The starting design is a 79-residue helical minibinder that lies against DNA topoisomerase III from Bacteroidota, making contact mainly through its first and fourth helices.

Target sequence: MKCPKCTSGSIIKGKNSYGCSEWKAGCDMRVPFEFMNKKLTHQQVKRLLEKKATTKLKGFVLEGEKVEGIVKLTNDFQLEFENKTKSQSPVPGKSGKPLCPKCKKGTLIKGKTAYGCSDWKSGCDFRYPFELIKSKANGRPLTKELVLQIISA

Starting binder: GPNNMRFELAFLKEWLEDAIEDGDDKQIKDVVDDFVEYVKKYGLKEYEKKVREMKKFLKEEDYEDAADFLLDALEEILA

Predicted structure:
Amino acid sequence: MKCPKCTSGSIIKGKNSYGCSEWKAGCDMRVPFEFMNKKLTHQQVKRLLEKKATTKLKGFVLEGEKVEGIVKLTNDFQLEFENKTKSQSPVPGKSGKPLCPKCKKGTLIKGKTAYGCSDWKSGCDFRYPFELIKSKANGRPLTKELVLQIISA
Amino acid sequence: GPNNMRFELAFLKEWLEDAIEDGDDKQIKDVVDDFVEYVKKYGLKEYEKKVREMKKFLKEEDYEDAADFLLDALEEILA
């Protein structure tokens, strides 16, 4: 894996951390095996170095509490944590999934060729084909917001 | 219908990103399973090894690495 700091070295696994092969030339790029009490996997470190951020991950500890969030690589090539732990939300739809536009009780589910409703077994027959979404998008980039706008109209 | 590979995989990526945000391991598994079917449907032979790794992660309940492998694959395909 190419070193993101010096671009000429490779990231190699050392005894206690990942480090740059060009350390003798002065490159001090390092990633610890463990960050905030979470052991980072090889895939997580690879993404961090290539994309400058992980996905949202669980199992970190901050001030004695389990937290979740994103590990970032700063412009100075240090690890930084963006806390994404939600404290609470009493709002309906807390799962983060959009509500079915027909019954407003179930959530959207993705089928092979269409969106449907999670409450299909309870009788909701909502179905919106991907082909119709593509047609109504009319060449605009498909975003979650545009898709929701199209299927709710 | 006339759904093409990029259109279907773009929807799959949205669903994966939602699963990651929610920490929804069941949805991660469902999205990986759908991707496995798309690899077969579109003959994406260069992703068959990654698919085997994703299935191994799911079996070991390593949902974060399964999602990460799939997200990398989708970002590469849709680039």

On helix 1, the binder's Phe7, Phe11 and Trp15 cover a surface that includes the target's Tyr115, Phe130 and Leu142. Acidic side chains on helix 4 face the target's Lys38, Arg47 and Lys51. All structures and effects here come from computational prediction, so real binding may differ.

## Mutant 1: position 14

What does E14I do in helix 1?

Result: It is predicted to improve binding and becomes the running best. Glu14 only grazes the target's Leu142, Thr143 and Lys144, whereas isoleucine nestles against them. A branched hydrocarbon probably suits the leucine and the nonpolar parts of its neighbors better than a carboxylate does.

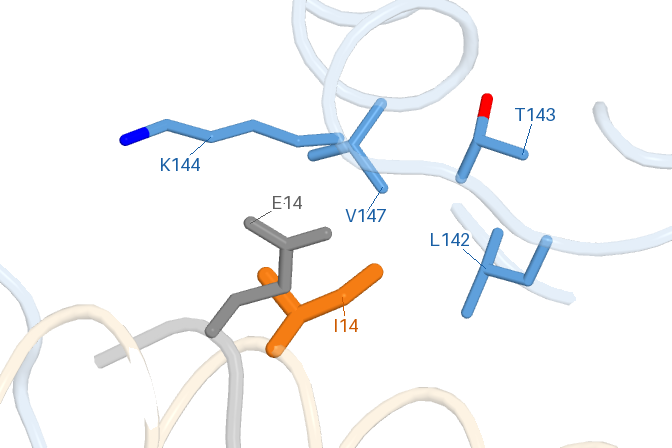
E14I beside target Leu142, Thr143 and Lys144, with the old side chain gray, the new one orange and target residues blue. In every panel, a dashed line is a polar contact in that particular model; only those that persist from model to model count as bonds in the text.

## Mutant 2: position 7

How does helix 1 respond to F7N?

Result: Computed binding holds steady, and Phe7 stays. Asparagine gives up the target's Ile133 but still rests on Lys134 and Leu142, suggesting that the ring is dispensable.

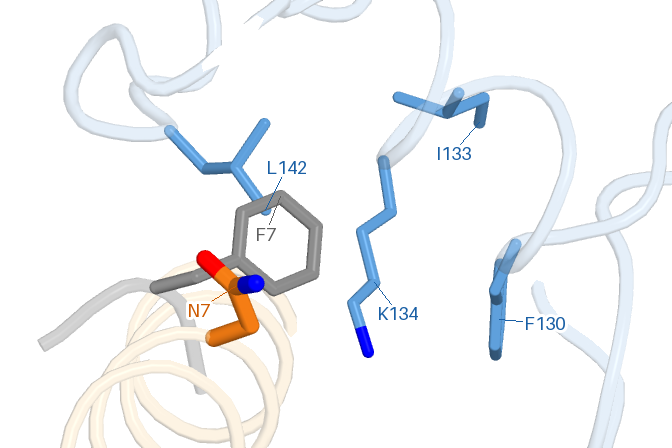
F7N near target Ile133, Lys134 and Leu142.

## Mutant 3: position 64

What follows from E64Y in helix 4?

Result: The calculation strongly disfavors it, so Glu64 remains. Glutamate forms a salt bridge with the target's Lys38 and hydrogen bonds to Gln44 and the Lys58 backbone. Tyrosine lies along target residues 56 to 58, but that packing apparently cannot repay the lost polar bonds.

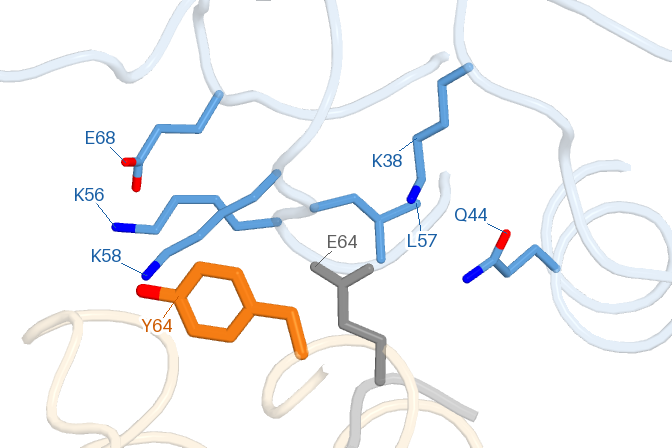
E64Y among target Lys38, Gln44, Leu57 and Lys58.

## Mutant 4: position 20

How does I20H fare in helix 1?

Result: Computed binding drops sharply, and the mutant is discarded. Ile20 fits against the target's Thr55 and Lys56, which histidine scarcely reaches. A flat, polar ring seems a poor substitute for a compact aliphatic group here.

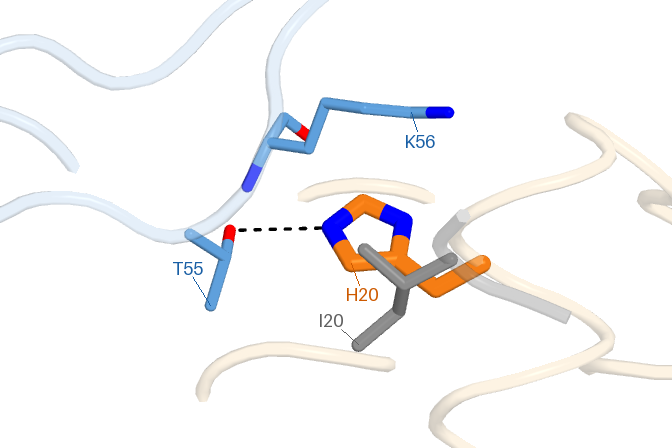
I20H next to target Thr55 and Lys56.

## Mutant 5: positions 11, 64 and 65

What happens when F11M, E64M and D65N come together?

Result: The mutant underperforms badly in silico and is set aside. Met11 keeps most of the ring's contacts. Met64 retains only packing on the target's Leu57, and Asn65 loses the aspartate's hydrogen bond to Thr41. The polar losses on helix 4 are plausible causes, though none is tested alone here.

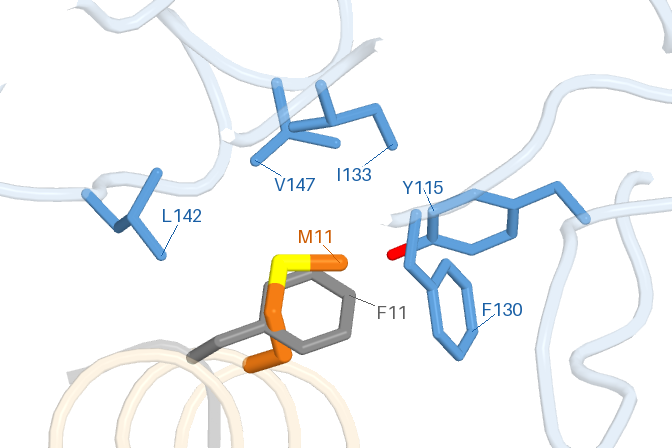
F11M facing target Tyr115, Phe130, Ile133, Leu142 and Val147.

## Mutant 6: positions 20, 65 and 75

And what of I20W, D65W and E75M?

Result: The predicted effect is strongly negative, leaving the running best unchanged. The binder shifts, and none of the new side chains keeps a stable contact. Ile20's packing, Asp65's bond to the target's Thr41 and Glu75's salt bridges to Arg47 and Lys51 all vanish, so the blame cannot be apportioned.

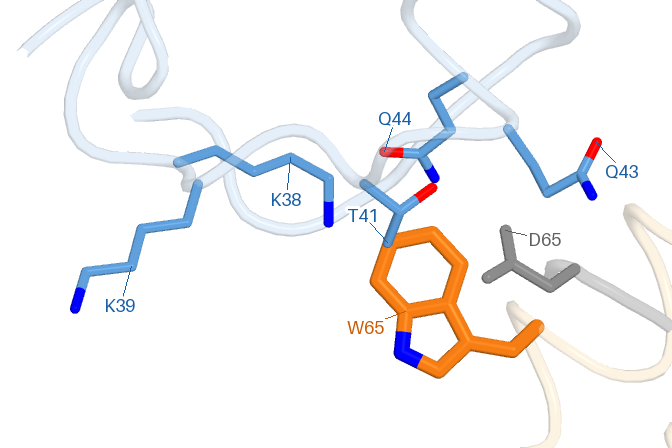
D65W near target Thr41, Gln43 and Gln44.

## Mutant 7: position 23

What does G23N do in the loop after helix 1?

Result: Computed binding goes up, making this the running best. Glycine offers only a backbone hydrogen bond to the target's Lys58. Asparagine instead leans on that lysine and hydrogen bonds to the target's Glu68, plausibly giving the loop a better hold.

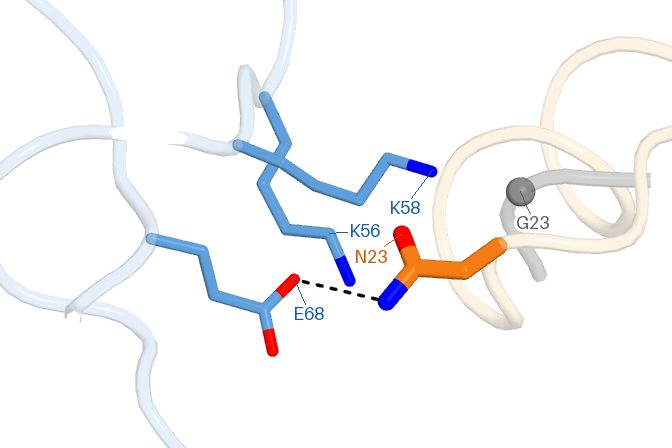
G23N beside target Lys56, Lys58 and Glu68.

## Mutant 8: position 45

How does K45R in helix 3 compare?

Result: The calculation is indifferent, and Lys45 is retained. Neither side chain has a lasting contact with the target, and the charge is unchanged.

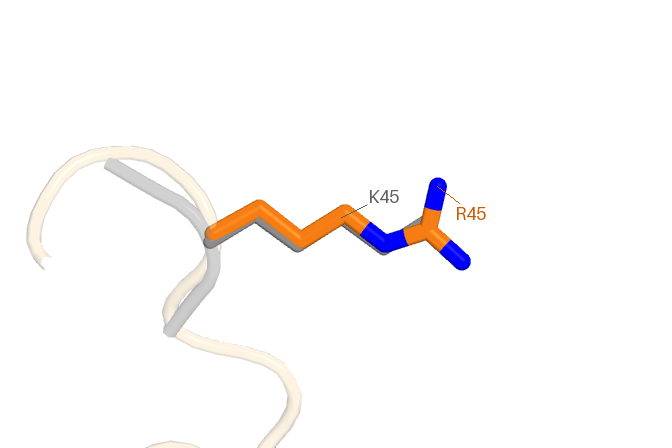
K45R, with no target residue close enough to be drawn.

## Mutant 9: positions 10, 68 and 69

What comes of combining A10G, D68T and F69L?

Result: The mutant outperforms the running best in silico, and all three replacements carry forward. Gly10 and Leu69 largely withdraw from the target's Leu142 and Gln43, respectively. Thr68 keeps the aspartate's packing on Gln43 and Arg47 without its hydrogen bond.

Meanwhile, the binder's Phe57 and Asp65 settle against the target's Gln43, and Asp65 bonds to Gln44. Smaller side chains may let these neighbors approach, but no single replacement can take the credit.

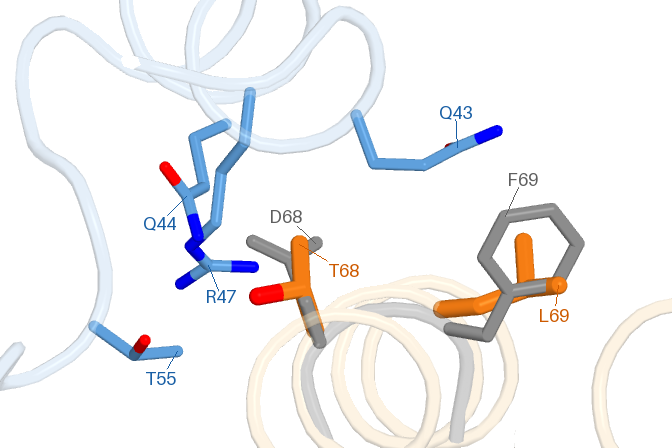
D68T and F69L near target Gln43, Gln44 and Arg47.

## Mutant 10: positions 7, 10 and 21

Where do F7E, G10Y and E21D lead?

Result: Together they are predicted to impair binding and are dropped. Glu7 gains a salt bridge to the target's Lys134, and Tyr10 reaches Leu142, Thr143 and the Lys144 backbone. However, the shorter Asp21 loses the salt bridges to Lys56 and Lys86, and the binder's Asn4 and Trp15 lose hydrogen bonds. New contacts need not add up to a predicted gain.

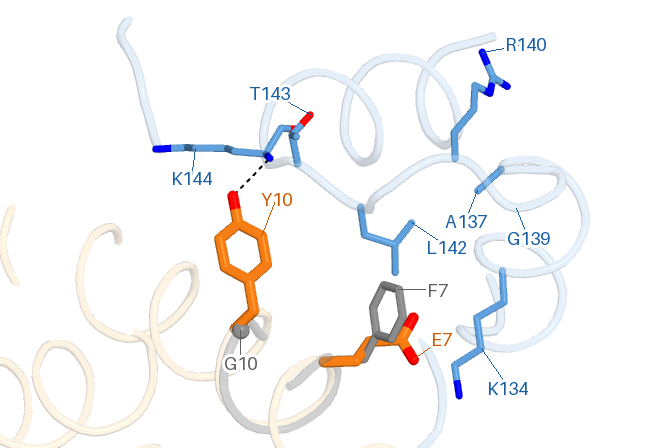
F7E and G10Y near target Lys134, Leu142, Thr143 and Lys144.

## Mutant 11: positions 4, 11 and 15

How does helix 1 take N4D, F11L and W15M?

Result: The predicted effect is neutral, and none is adopted. Asp4 turns a hydrogen bond with the target's Lys134 into a salt bridge. Leu11 loses Tyr115 and Ile133, while Met15 holds only Lys110, giving up Phe130 and Tyr115. Either gains offset losses or these rings contribute little.

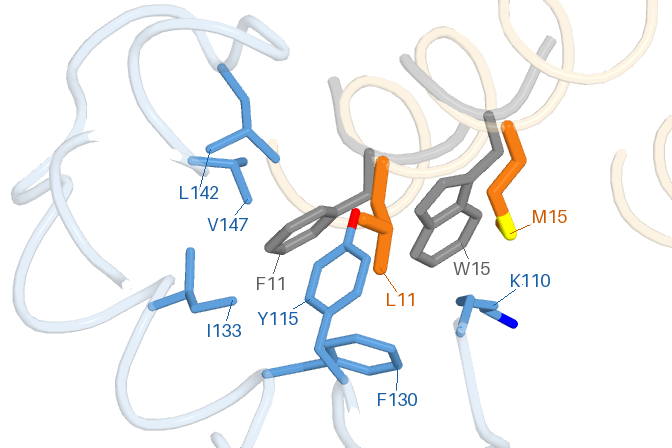
F11L and W15M facing target Lys110, Tyr115, Phe130 and Leu142.

## Mutant 12: position 75

What is the effect of E75F in helix 4?

Result: It is disfavored by the calculation, so Glu75 stays. The glutamate pairs with the target's Arg47 and Lys51, while phenylalanine finds no lasting partner. This basic patch appears to call for a negative charge.

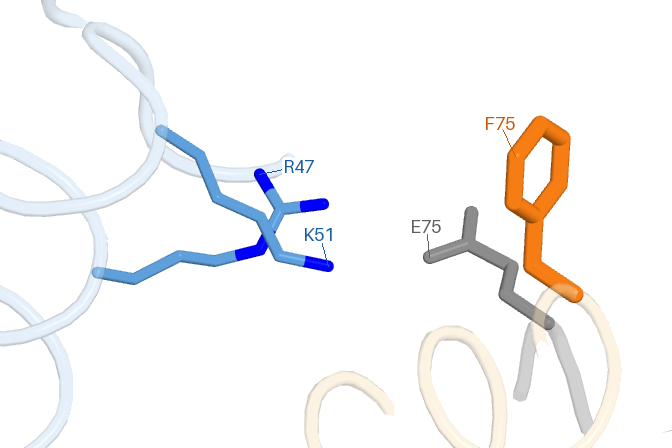
E75F opposite target Arg47 and Lys51.

## Mutant 13: position 11

What does F11M do on its own?

Result: Computed binding is about the same, and Phe11 is kept. Methionine covers the same target residues: Tyr115, Phe130, Ile133 and Leu142. A flexible hydrophobic chain seems sufficient, which points to the helix 4 replacements as the trouble in mutant 5.

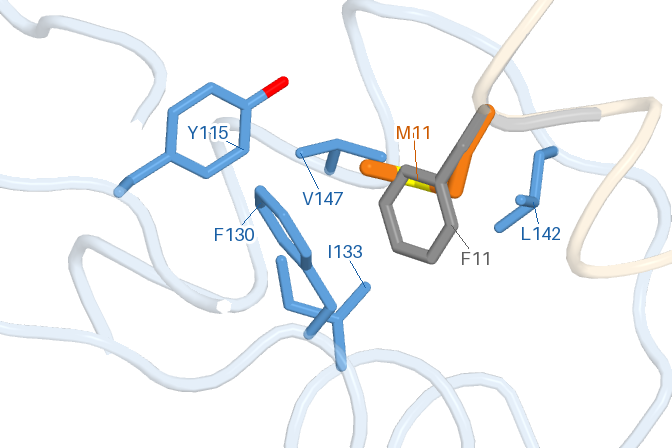
F11M against target Tyr115, Phe130, Ile133 and Leu142.

## Mutant 14: position 75

How does E75Q perform in helix 4?

Result: It is predicted to impair binding severely and is rejected. Glutamine has nearly the shape of glutamate but no charge, and the salt bridges to the target's Arg47 and Lys51 disappear. As with phenylalanine, the binder's Ile20 also slips off Thr55 and Lys56. Charge looks essential, though the contacts do not explain why glutamine fares worse than phenylalanine.

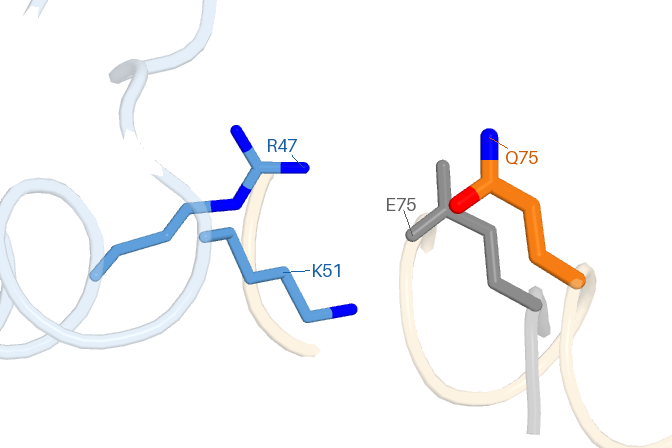
E75Q opposite target Arg47 and Lys51.

## Mutant 15: position 7

What happens with F7D in helix 1?

Result: In silico it ties with the running best, which stands. Aspartate touches the target's Lys134 and Leu142 as phenylalanine does, and the binder's Glu8 picks up a salt bridge to Lys134. This position again seems tolerant of polar residues.

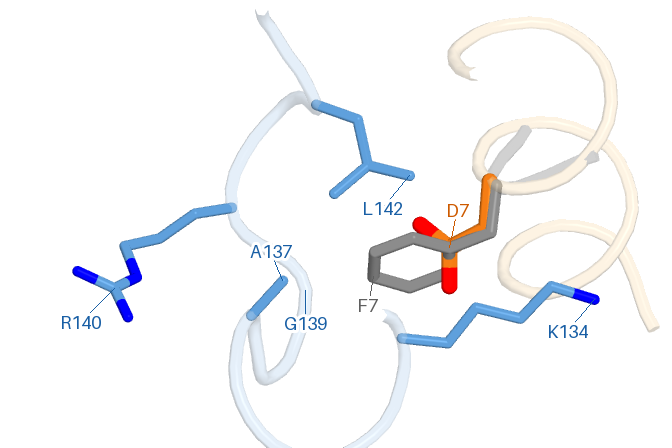
F7D near target Lys134 and Leu142.

## Mutant 16: position 10

What does G10D bring to helix 1?

Result: The calculation shows no clear preference, so Gly10 remains. Aspartate rests on the target's Leu142, which glycine only brushes, and hydrogen bonds to its backbone. The cost of stripping water from the carboxylate may cancel that gain.

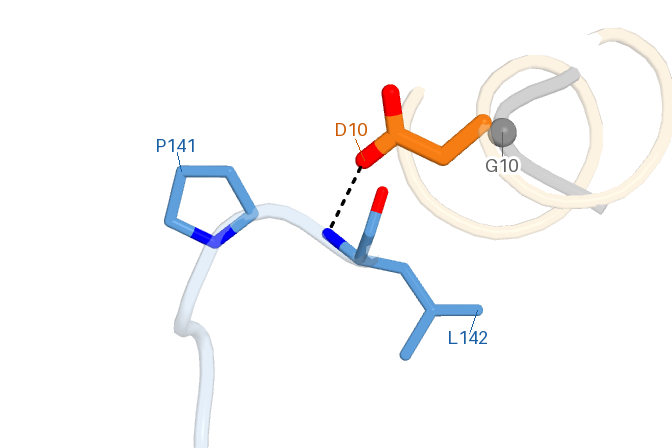
G10D beside target Pro141 and Leu142.

## Mutant 17: position 21

How does E21V fare at the end of helix 1?

Result: Computed binding hardly moves, and Glu21 is retained. Valine forfeits the salt bridges to the target's Lys56 and Lys86 but keeps the backbone hydrogen bond to Lys56. Those charge pairs seem optional, making their loss a doubtful explanation for mutant 10.

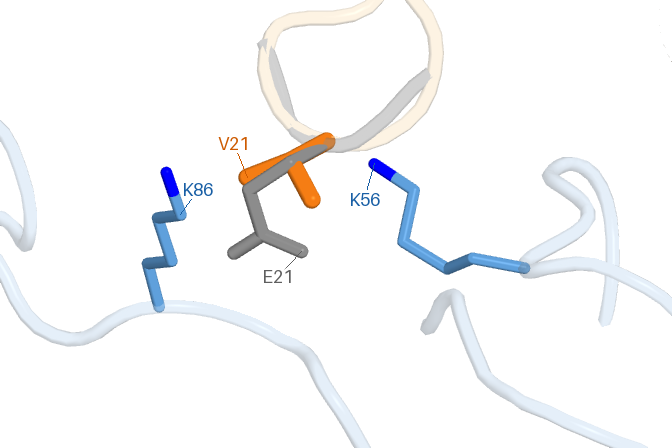
E21V near target Lys56 and Lys86.

## What the target asks of a binder

The best design is mutant 9, which carries A10G, E14I, G23N, D68T and F69L. It far outperforms the start in silico, with a confidently predicted interface.

Final binder: GPNNMRFELGFLKIWLEDAIEDNDDKQIKDVVDDFVEYVKKYGLKEYEKKVREMKKFLKEEDYEDAATLLLDALEEILA

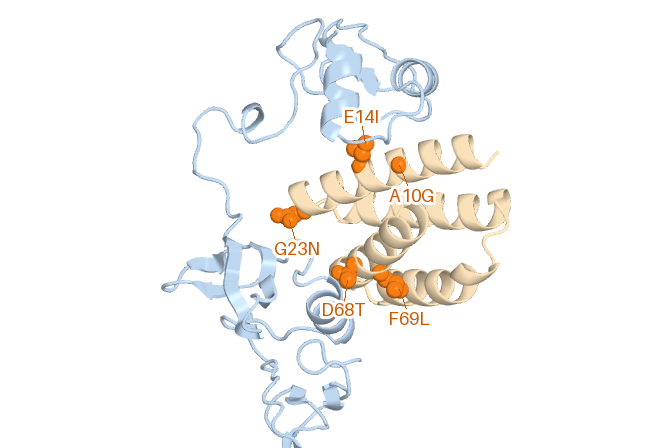
The final complex, with the target pale blue, the binder pale orange and side chains that differ from the start as orange spheres.

On helix 1, the predictions favor isoleucine at 14 against the target's Leu142 to Lys144, isoleucine at 20 against Thr55 and Lys56, and a hydrophobic residue at 11 over Phe130. In the following loop, they favor Asn23 reaching the target's Glu68. Binder positions 7, 10 and 21 allow some variety.

On helix 4, they favor Glu64 for the target's Lys38, and Glu75 for Arg47 and Lys51. Asp65 is worth keeping beside the target's Thr41, though it is never changed alone, and Thr68 and Leu69 have support only as a set with Gly10. The replacements to avoid, by these predictions, are rings at 20 and uncharged side chains at 64 or 75.